# Recognizing the helical face of an ESAT-6-like protein

The ESAT-6-like protein of *Carbonactinospora thermoautotrophica* presents a helical surface on which nonpolar side chains lie among lysines, glutamates and an arginine. A binder must cover the nonpolar groups while compensating any charges it strips of water. Here the binder is a 119-residue nanobody. All structures and shifts in binding are computed, and none has been checked by measurement.

Target sequence: MSGPAIIDVDFALMQQGVDAIKNTGKVMYEQLSQIKKDVQRLRGVWEGEASDAFDQRWQDVEKYAESAILNLARLGEILGNAKEIFNTAEQQNLQMLG

Starting nanobody: QVKLQESGGGLVQPGESLTLSCAVSVRNVGIFSLGWYRQAPGKQREMVASIMDSGNTLYLDSVKGRFTVSRDNTKNTVKLQMNSLKPEDTAIYYCNAYSFGEVDAEDYWGQGTQVTVSS

Co-folded model of the target and the binder:
């Protein structure tokens, strides 16, 4: 097992992780957007105290879901930065060996 | 093509305030999460504040209560009001736009603006 081959595999796996996290955030955003539209449609035909109570709970759920989406974007950046730190250190090691 | 241009950085003393502004060159800024990251010398770039199209926000713990992010989709801008600045806030601040509603999720970055807090 050589160092350059291990480094290449590690970077590809880390990039796959970054992409998966970002794609998950995109999927969550799209699903949340669709649910928002469905809730608006339901509220258009459902009135009264029960409908108002549902909307209050929905607003709370919406805020929590959006916070999760934003944290996924943050996590993708953290993993991407970690990948670059490993890449920089490995390039320095290769220069020392060469 | 998405272009971001920061402004408002500078040199200030501890306890002072700055407002950073970022112009986002897109047709529909409303499909983006907007925000600010910063990078101090020798440190990783870190999220400072993010704001959704809905107005919901997320902040780095150490800036909560001192920094406020806001967006104006009619002017295609995102701003960071930085109050009670500390030497630890010294960094290059980057405007960020992230598309959740496009086919490909992508980050877009400005070139950064320097904020220096020194006594």
């Amino acid at each position: 097992m050589s160092g350059p081959a291990i480094i290449d595999v590690d970077f590809a796996l880390m990039q796959q992780g970054v992409d998966a996290i970002k794609n998950t955030g995109k999927v969550m955003y799209e699903q949340l957007s669709q649910i928002k539209k469905d809730v608006q449609r339901l509220r258009g035909v459902w009135e009264g105290e029960a409908s108002d109570a549902f909307d209050q709970r929905w607003q709370d759920v919406e805020k929590y879901a959006e916070s999760a989406i934003l944290n996924l974007a943050r996590l993708g950046e953290i993993l991407g930065n970690a990948k670059e730190i490993f890449n920089t250190a490995e390039q320095q090691n290769l220069q020392m060996l060469g | 093509q998405v272009k971001l241009q920061e402004s408002g950085g500078g040199l200030v003393q501890p306890g002072e305030s700055l407002t950073l502004s970022c112009a986002v060159s897109v047709r529909n800024v409303g499909i983006f999460s907007l925000g600010w990251y910063r990078q101090a010398p020798g440190k990783q770039r870190e999220m400072v504040a993010s704001i959704m199209d809905s107005g919901n926000t997320l902040y780095l713990d150490s800036v909560k209560g001192r920094f406020t992010v806001s967006r104006d989709n009619t002017k295609n801008t995102v701003k960071l009001q930085m109050n009670s600045l500390k030497p630890e806030d010294t960094a290059i601040y980057y405007c960020n736009a992230y598309s959740f509603g496009e086919v490909d999720a992508e980050d877009y970055w400005g070139q950064g603006t320097q904020v220096t807090v020194s006594s």

Numbering runs sequentially along each chain, without an antibody scheme, and residues belong to the binder unless assigned to the target. Initially, the CDR2 loop meets target Tyr29, Glu66 and Leu70, CDR3 covers a patch including target Lys22, Lys26 and Ala73, and the framework reaches target Arg74 and Glu77. Each mutant is made from and compared with the reference, the best design so far.

## The CDR3 loop and its CDR2 neighbors

Calculations indicate that Val103Tyr, in CDR3, is roughly neutral toward complex formation. Valine hydrogen-bonds to target Lys26 through its backbone, whereas tyrosine only grazes that residue. The bond appears dispensable here, and the change is not kept.

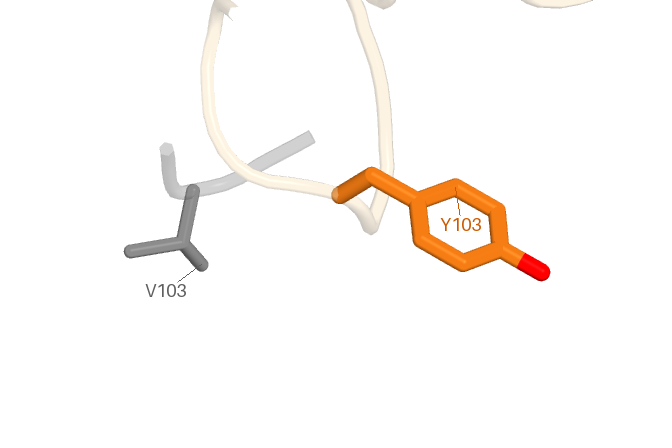
Val103Tyr, with the old binder laid onto the new pose and no target residue near enough to draw; close-ups show old side chains in gray, new ones in orange and target residues in blue. Here and below, any dashes link polar atoms that lie close in one sampled model; a bond that most other predictions lack is treated as absent in the text.

The thing to know about Ser54Asp with Tyr98Asp is that the pair greatly weakens the predicted interaction. In the reference, Ser54 hydrogen-bonds to target Glu66, and Tyr98 lies against target Lys22 and Ala73. The mutant cannot be placed reliably. Repulsion from target Glu66 and loss of aromatic packing are both plausible causes.

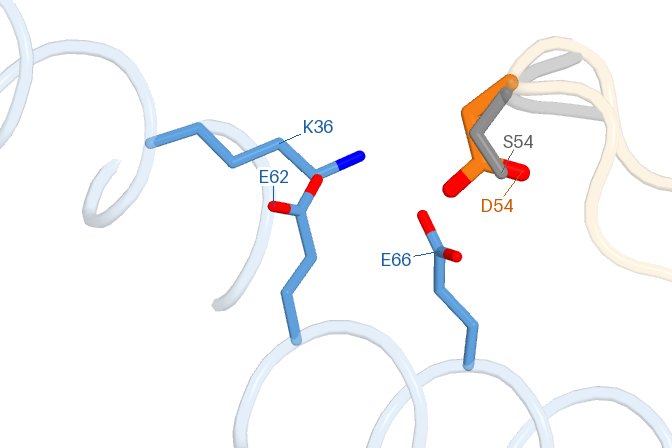
Ser54Asp laid onto the earlier pose, near target Lys36, Glu62 and Glu66.

Judged against the reference, Asp104Ala in CDR3 confers improved predicted binding. Aspartate skims target Lys26, and alanine skims target Asn23 and Lys26. Elsewhere, Phe32 gains packing against target Tyr29 and Phe100 against target Lys26, while Glu102 loses its backbone bond. Removing a poorly paired charge may let the loop settle differently. This mutant becomes the reference.

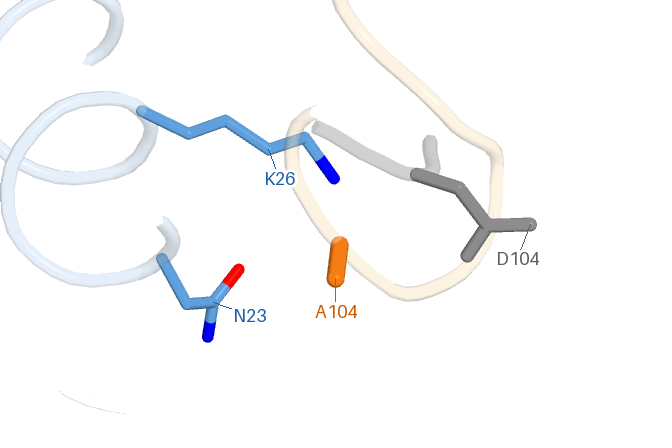
Asp104Ala beside target Asn23 and Lys26.

## Around target Tyr29 and Leu70

Against the reference, the combination of Ser33Phe in CDR1 with Ser50Arg and Asp53Asn in CDR2 likely loses on binding. Both serines had scarcely reached target Leu70. Now Phe33 covers target Tyr29 and Leu70, Arg50 hydrogen-bonds to target Ser67 and Asn71, and Asn53 retains the bond to target Tyr29. However, the pose shifts, and Phe32, Tyr37 and Gln44 lose packing. The local gains apparently cost more elsewhere.

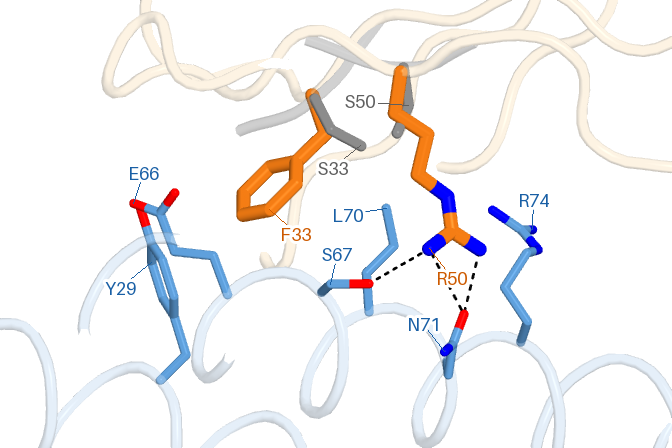
Ser50Arg and Ser33Phe near target Tyr29, Ser67, Leu70 and Asn71, with the old binder laid onto the new pose.

Engineered into the reference, Leu58Ile in CDR2 essentially preserves modelled binding. Isoleucine keeps leucine's contacts with target Leu70 and Asn71 and adds target Ser67, while Phe32 leaves target Tyr29. The isomers seem to serve equally well, and leucine stays.

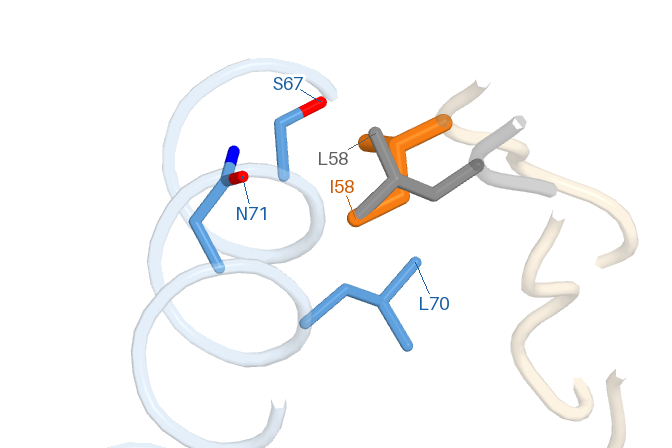
Leu58Ile beside target Ser67, Leu70 and Asn71.

If Glu102Tyr were made in CDR3, binding would probably be compromised. Both side chains have only glancing contact with target Lys26, so the contacts do not explain the loss. Longer-range attraction between glutamate and lysine may contribute.

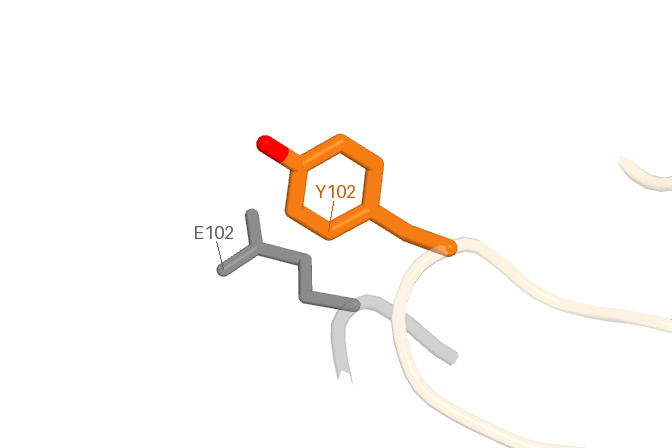
Glu102Tyr, with no target residue near enough to draw.

Calculations indicate that Met52Phe, Tyr98Val and Phe100Val together favor complex formation. In CDR2, Phe52 retains methionine's packing against target Glu66 and Leu70 but gives up target Tyr29. In CDR3, Val98 keeps target Ala73 and releases target Lys22, while Val100 still meets target Lys26 and Tyr29.

The pose shifts: Phe32 reaches target Glu66, Tyr37 trades target Glu77 for a hydrogen bond and packing with target Arg74, and Gln44 and Met47 lose contacts. Smaller CDR3 side chains may allow better seating, although no single change can be credited. All three enter the reference.

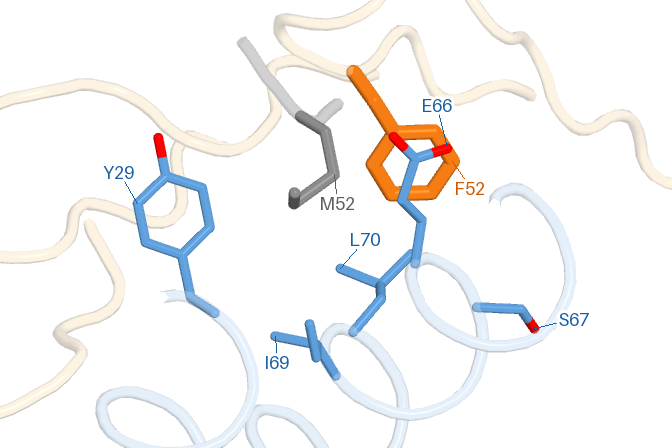
Met52Phe among target Tyr29, Glu66, Ile69 and Leu70.

The combination of Phe32Trp in CDR1 with Thr57Ile and Leu58Glu in CDR2 is predicted to weaken the interaction severely. Tryptophan adds target Leu70 to phenylalanine's contacts, and Glu58 adds a hydrogen bond to target Ser67. Yet position 57 loses its backbone bond to target Lys63, Val98 leaves target Ala73, and Ala105 and Glu106 lose their bonds to target Lys22. Altering one side of the interface seems to unseat the other.

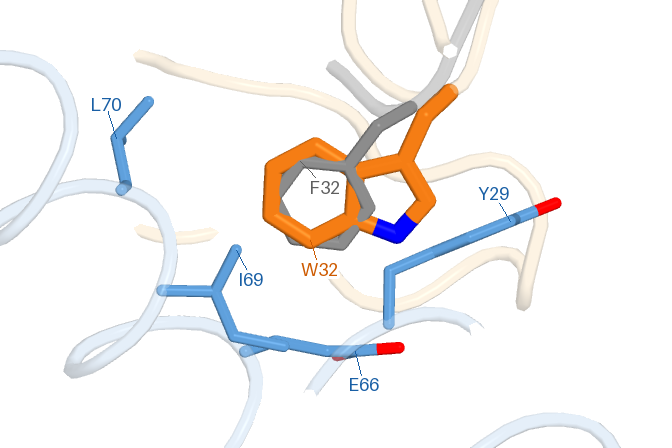
Phe32Trp among target Tyr29, Glu66, Ile69 and Leu70.

## The polar borders of the site

Judged against the present reference, Val103Tyr confers greatly diminished predicted binding. Either residue merely brushes target Asn23 and Lys26, but the mutant loses packing between Asn56 and target Glu66 and between Val98 and target Ala73. Since this change was neutral earlier, its cost probably depends on the surrounding loop and pose.

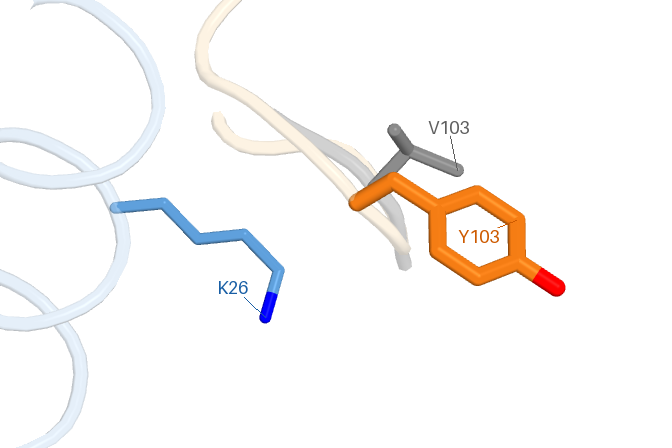
Val103Tyr beside target Lys26.

Against the reference, Ser54Arg with Leu58Ile and Asp107Glu likely loses heavily on binding. The original residues supply, respectively, a hydrogen bond to target Glu66, packing against target Ser67 and a salt bridge to target Arg74. No trustworthy arrangement emerges for the mutant. Arginine may be too large for serine's place despite its complementary charge, but the changes cannot be separated.

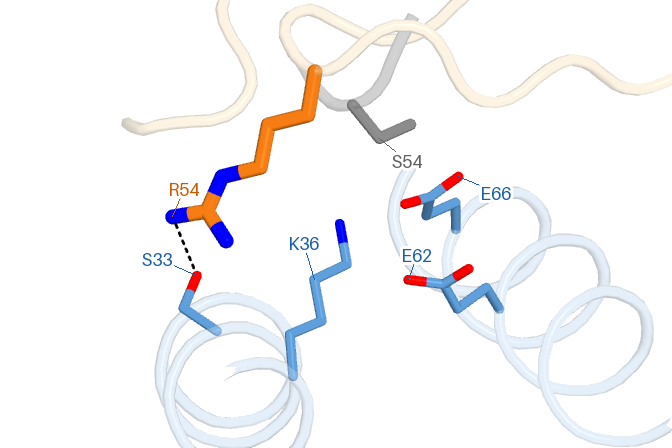
Ser54Arg near target Ser33, Lys36, Glu62 and Glu66.

Engineered into the reference, Asn96Leu sharply loosens modelled binding. Asn96, at the base of CDR3, hardly reaches target Arg74, and the mutant's placement is uncertain. So slight a contact does not explain the result; asparagine may instead support the loop's shape.

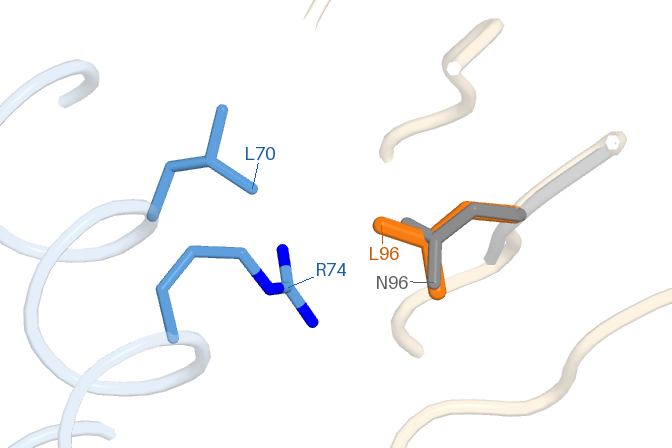
Asn96Leu laid onto the earlier pose, near target Leu70 and Arg74.

If Val103Glu were made, binding would probably be badly compromised. Valine sits at the fringe of target Asn23 and Lys26, and the glutamate mutant yields no dependable complex. The cause is unclear, but a nearby lysine evidently does not guarantee that an acid will help.

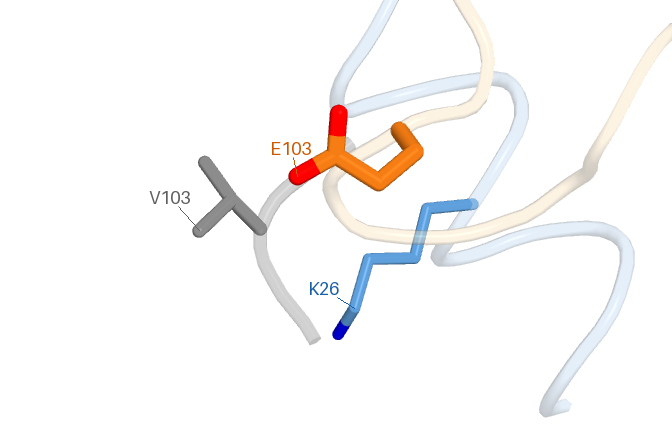
Val103Glu laid onto the earlier pose, near target Lys26.

Calculations indicate that Asn56Glu with Val100Ser strongly disfavors complex formation. Asn56 hydrogen-bonds to target Glu66, and Val100 rests against target Lys26 and Tyr29. With the mutant's geometry unresolved, a reasonable inference is that glutamate brings like charges together while serine removes nonpolar cover.

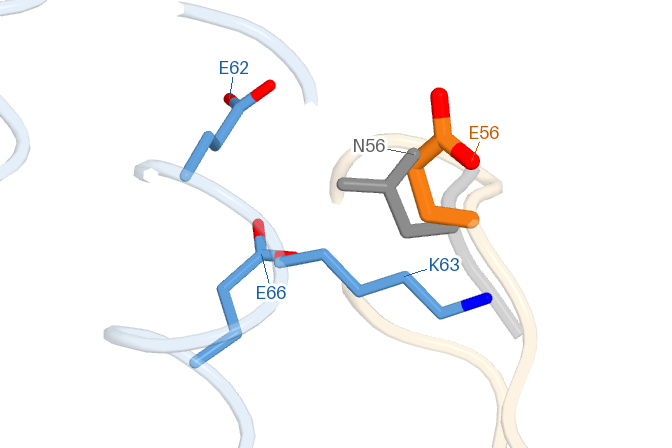
Asn56Glu laid onto the earlier pose, near target Glu62, Lys63 and Glu66.

## The target helix bearing Lys22 and Lys26

The thing to know about Phe52Gly with Ala104Leu is that the pair greatly weakens the computed interaction. Phe52 covers target Glu66 and Leu70, and Ala104 now fits against target Lys22. The mutant has no convincing placement. Glycine may leave a hollow, and leucine may crowd the space that suits a methyl group.

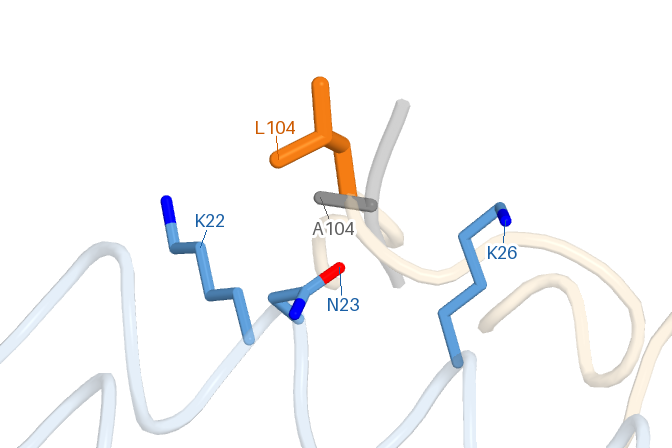
Ala104Leu laid onto the earlier pose, near target Lys22, Asn23 and Lys26.

Judged against the reference, Glu102Asp with Ala105Ile confers improved predicted binding. Asp102 makes a backbone hydrogen bond to target Lys26, which glutamate only grazed. Ile105 keeps alanine's backbone-to-backbone bond with target Lys22 and adds packing against target Lys22, Gly25 and Ala73.

Glycine and alanine leave room on a helical surface, which isoleucine plausibly fills. Gly101 and Val103 also gain backbone bonds, to target Lys26 and Asn23 respectively, although Val100 leaves target Lys26 and Trp109 loses its bond to target Glu77. Both changes enter the reference, their separate shares unknown.

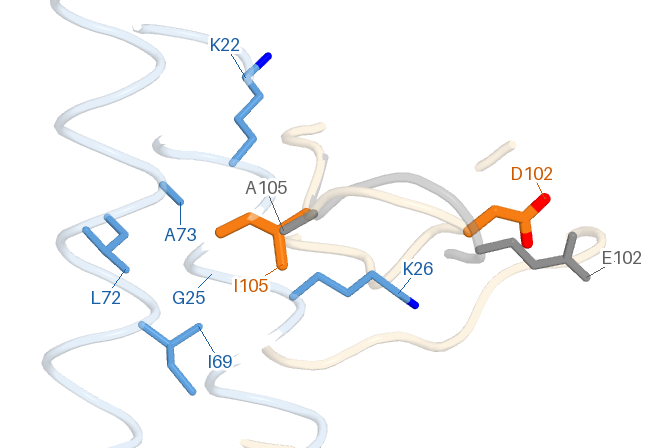
Ala105Ile and Glu102Asp with target Lys22, Gly25, Lys26 and Ala73.

## The surroundings of target Glu66

Against the reference, Ser50Gln with Ser54Gly likely loses on binding by a wide margin. Gln50 packs against target Leu70 more fully than serine did, but Gly54 forfeits the hydrogen bond to target Glu66. Phe32 also withdraws from target Tyr29, Glu66 and Ile69. The Ser54 hydroxyl may help position this region, or glutamine's bulk may displace it.

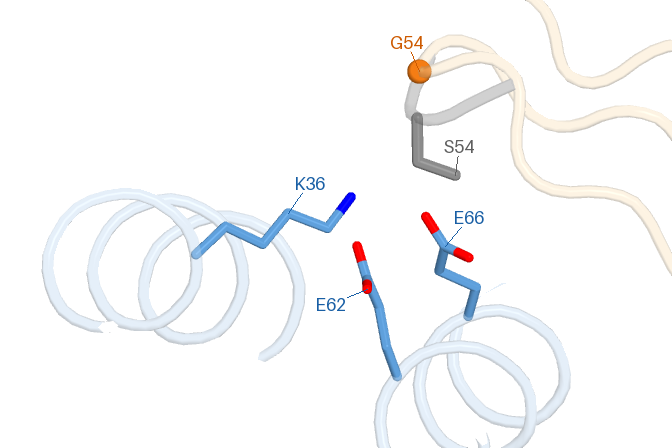
Ser54Gly near target Lys36, Glu62 and Glu66.

Engineered into the reference, Asp53Glu, Thr57Ala and Asp102Tyr together greatly loosen predicted binding. Asp53 hydrogen-bonds to target Tyr29 and pairs with target Lys36, while Thr57 and Asp102 make backbone bonds to target Lys63 and Lys26 respectively. The mutant's contacts cannot be assigned reliably. A longer acid may fit poorly beside target Glu66, and tyrosine at 102 was already unfavorable alone in an earlier reference.

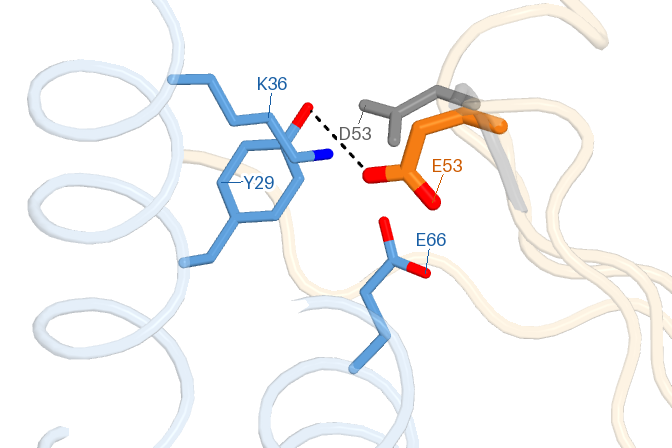
Asp53Glu among target Tyr29, Lys36 and Glu66.

## CDR3 from target Asn23 to Arg74

If Val103Tyr were made in this reference, binding would probably be about the same. Both residues bond to target Asn23 through the backbone, which need not depend on the side chain. The altered loop may accommodate tyrosine where the preceding one could not. Valine is retained.

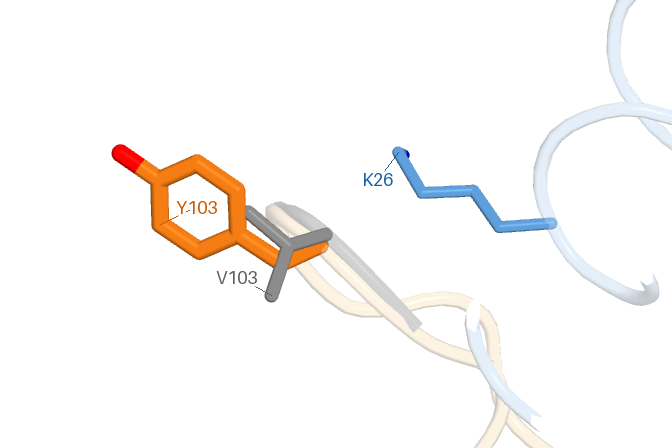
Val103Tyr near target Lys26.

Calculations indicate that Phe52Val, Gly101Asn and Asp107Trp together strongly disfavor complex formation. Val52 no longer reaches target Leu70, and Asn101 loses glycine's backbone bond to target Lys26. Trp107 spreads over target Ala73, Arg74 and Glu77 but sacrifices the salt bridge to that arginine. The added surface apparently cannot repay these losses.

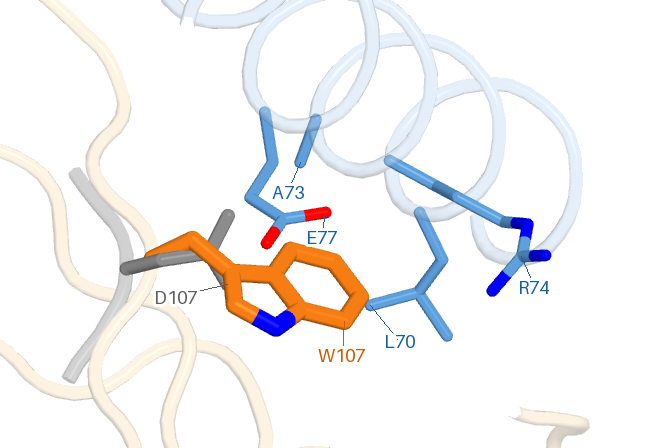
Asp107Trp beside target Leu70, Ala73, Arg74 and Glu77.

## The interface as a whole

The best design carries Met52Phe, Tyr98Val, Phe100Val, Glu102Asp, Asp104Ala and Ala105Ile. Its interface is modelled with confidence, and it is predicted to bind far better than the starting nanobody.

Final nanobody: QVKLQESGGGLVQPGESLTLSCAVSVRNVGIFSLGWYRQAPGKQREMVASIFDSGNTLYLDSVKGRFTVSRDNTKNTVKLQMNSLKPEDTAIYYCNAVSVGDVAIEDYWGQGTQVTVSS

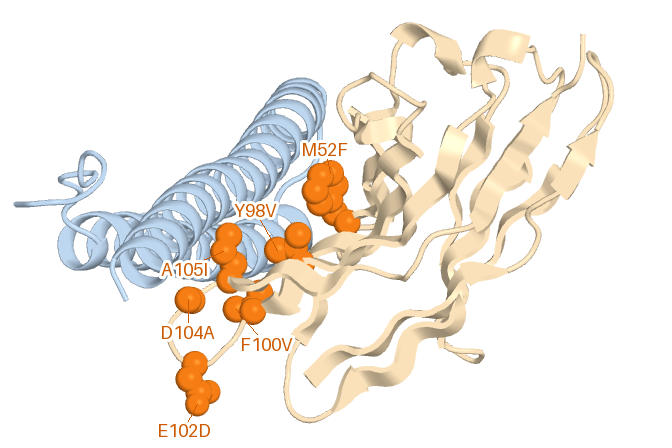
The final complex, with the target pale blue, the binder pale orange and side chains that differ from the start as orange spheres.

The predictions favor a nonpolar center with side chains matched to the available space. Phenylalanines at binder positions 32 and 52 cover the region around target Tyr29, Ile69 and Leu70. Valines at 98 and 100 meet target Ala73 and Tyr29, a small alanine suits 104, and isoleucine at 105 lies over target Gly25 and Ala73.

Around this center, they favor short polar groups: Ser54 and Asn56 toward target Glu66, Asp53 toward target Tyr29 and Lys36, and Asp107, assisted by Tyr37, toward target Arg74. Glu106 and Arg45 pair with target Lys22 and Glu77 respectively, while the CDR3 backbone bonds along target Lys22, Asn23 and Lys26.

They disfavor mutants with acids at 54 or 56, small residues at 52, or added bulk at 50, although this evidence comes from combined changes. Single changes warn against leucine at 96, tyrosine at 102 and glutamate at 103, and tyrosine at 103 is neutral at best. On this surface, a new contact has to be weighed against whatever it displaces elsewhere.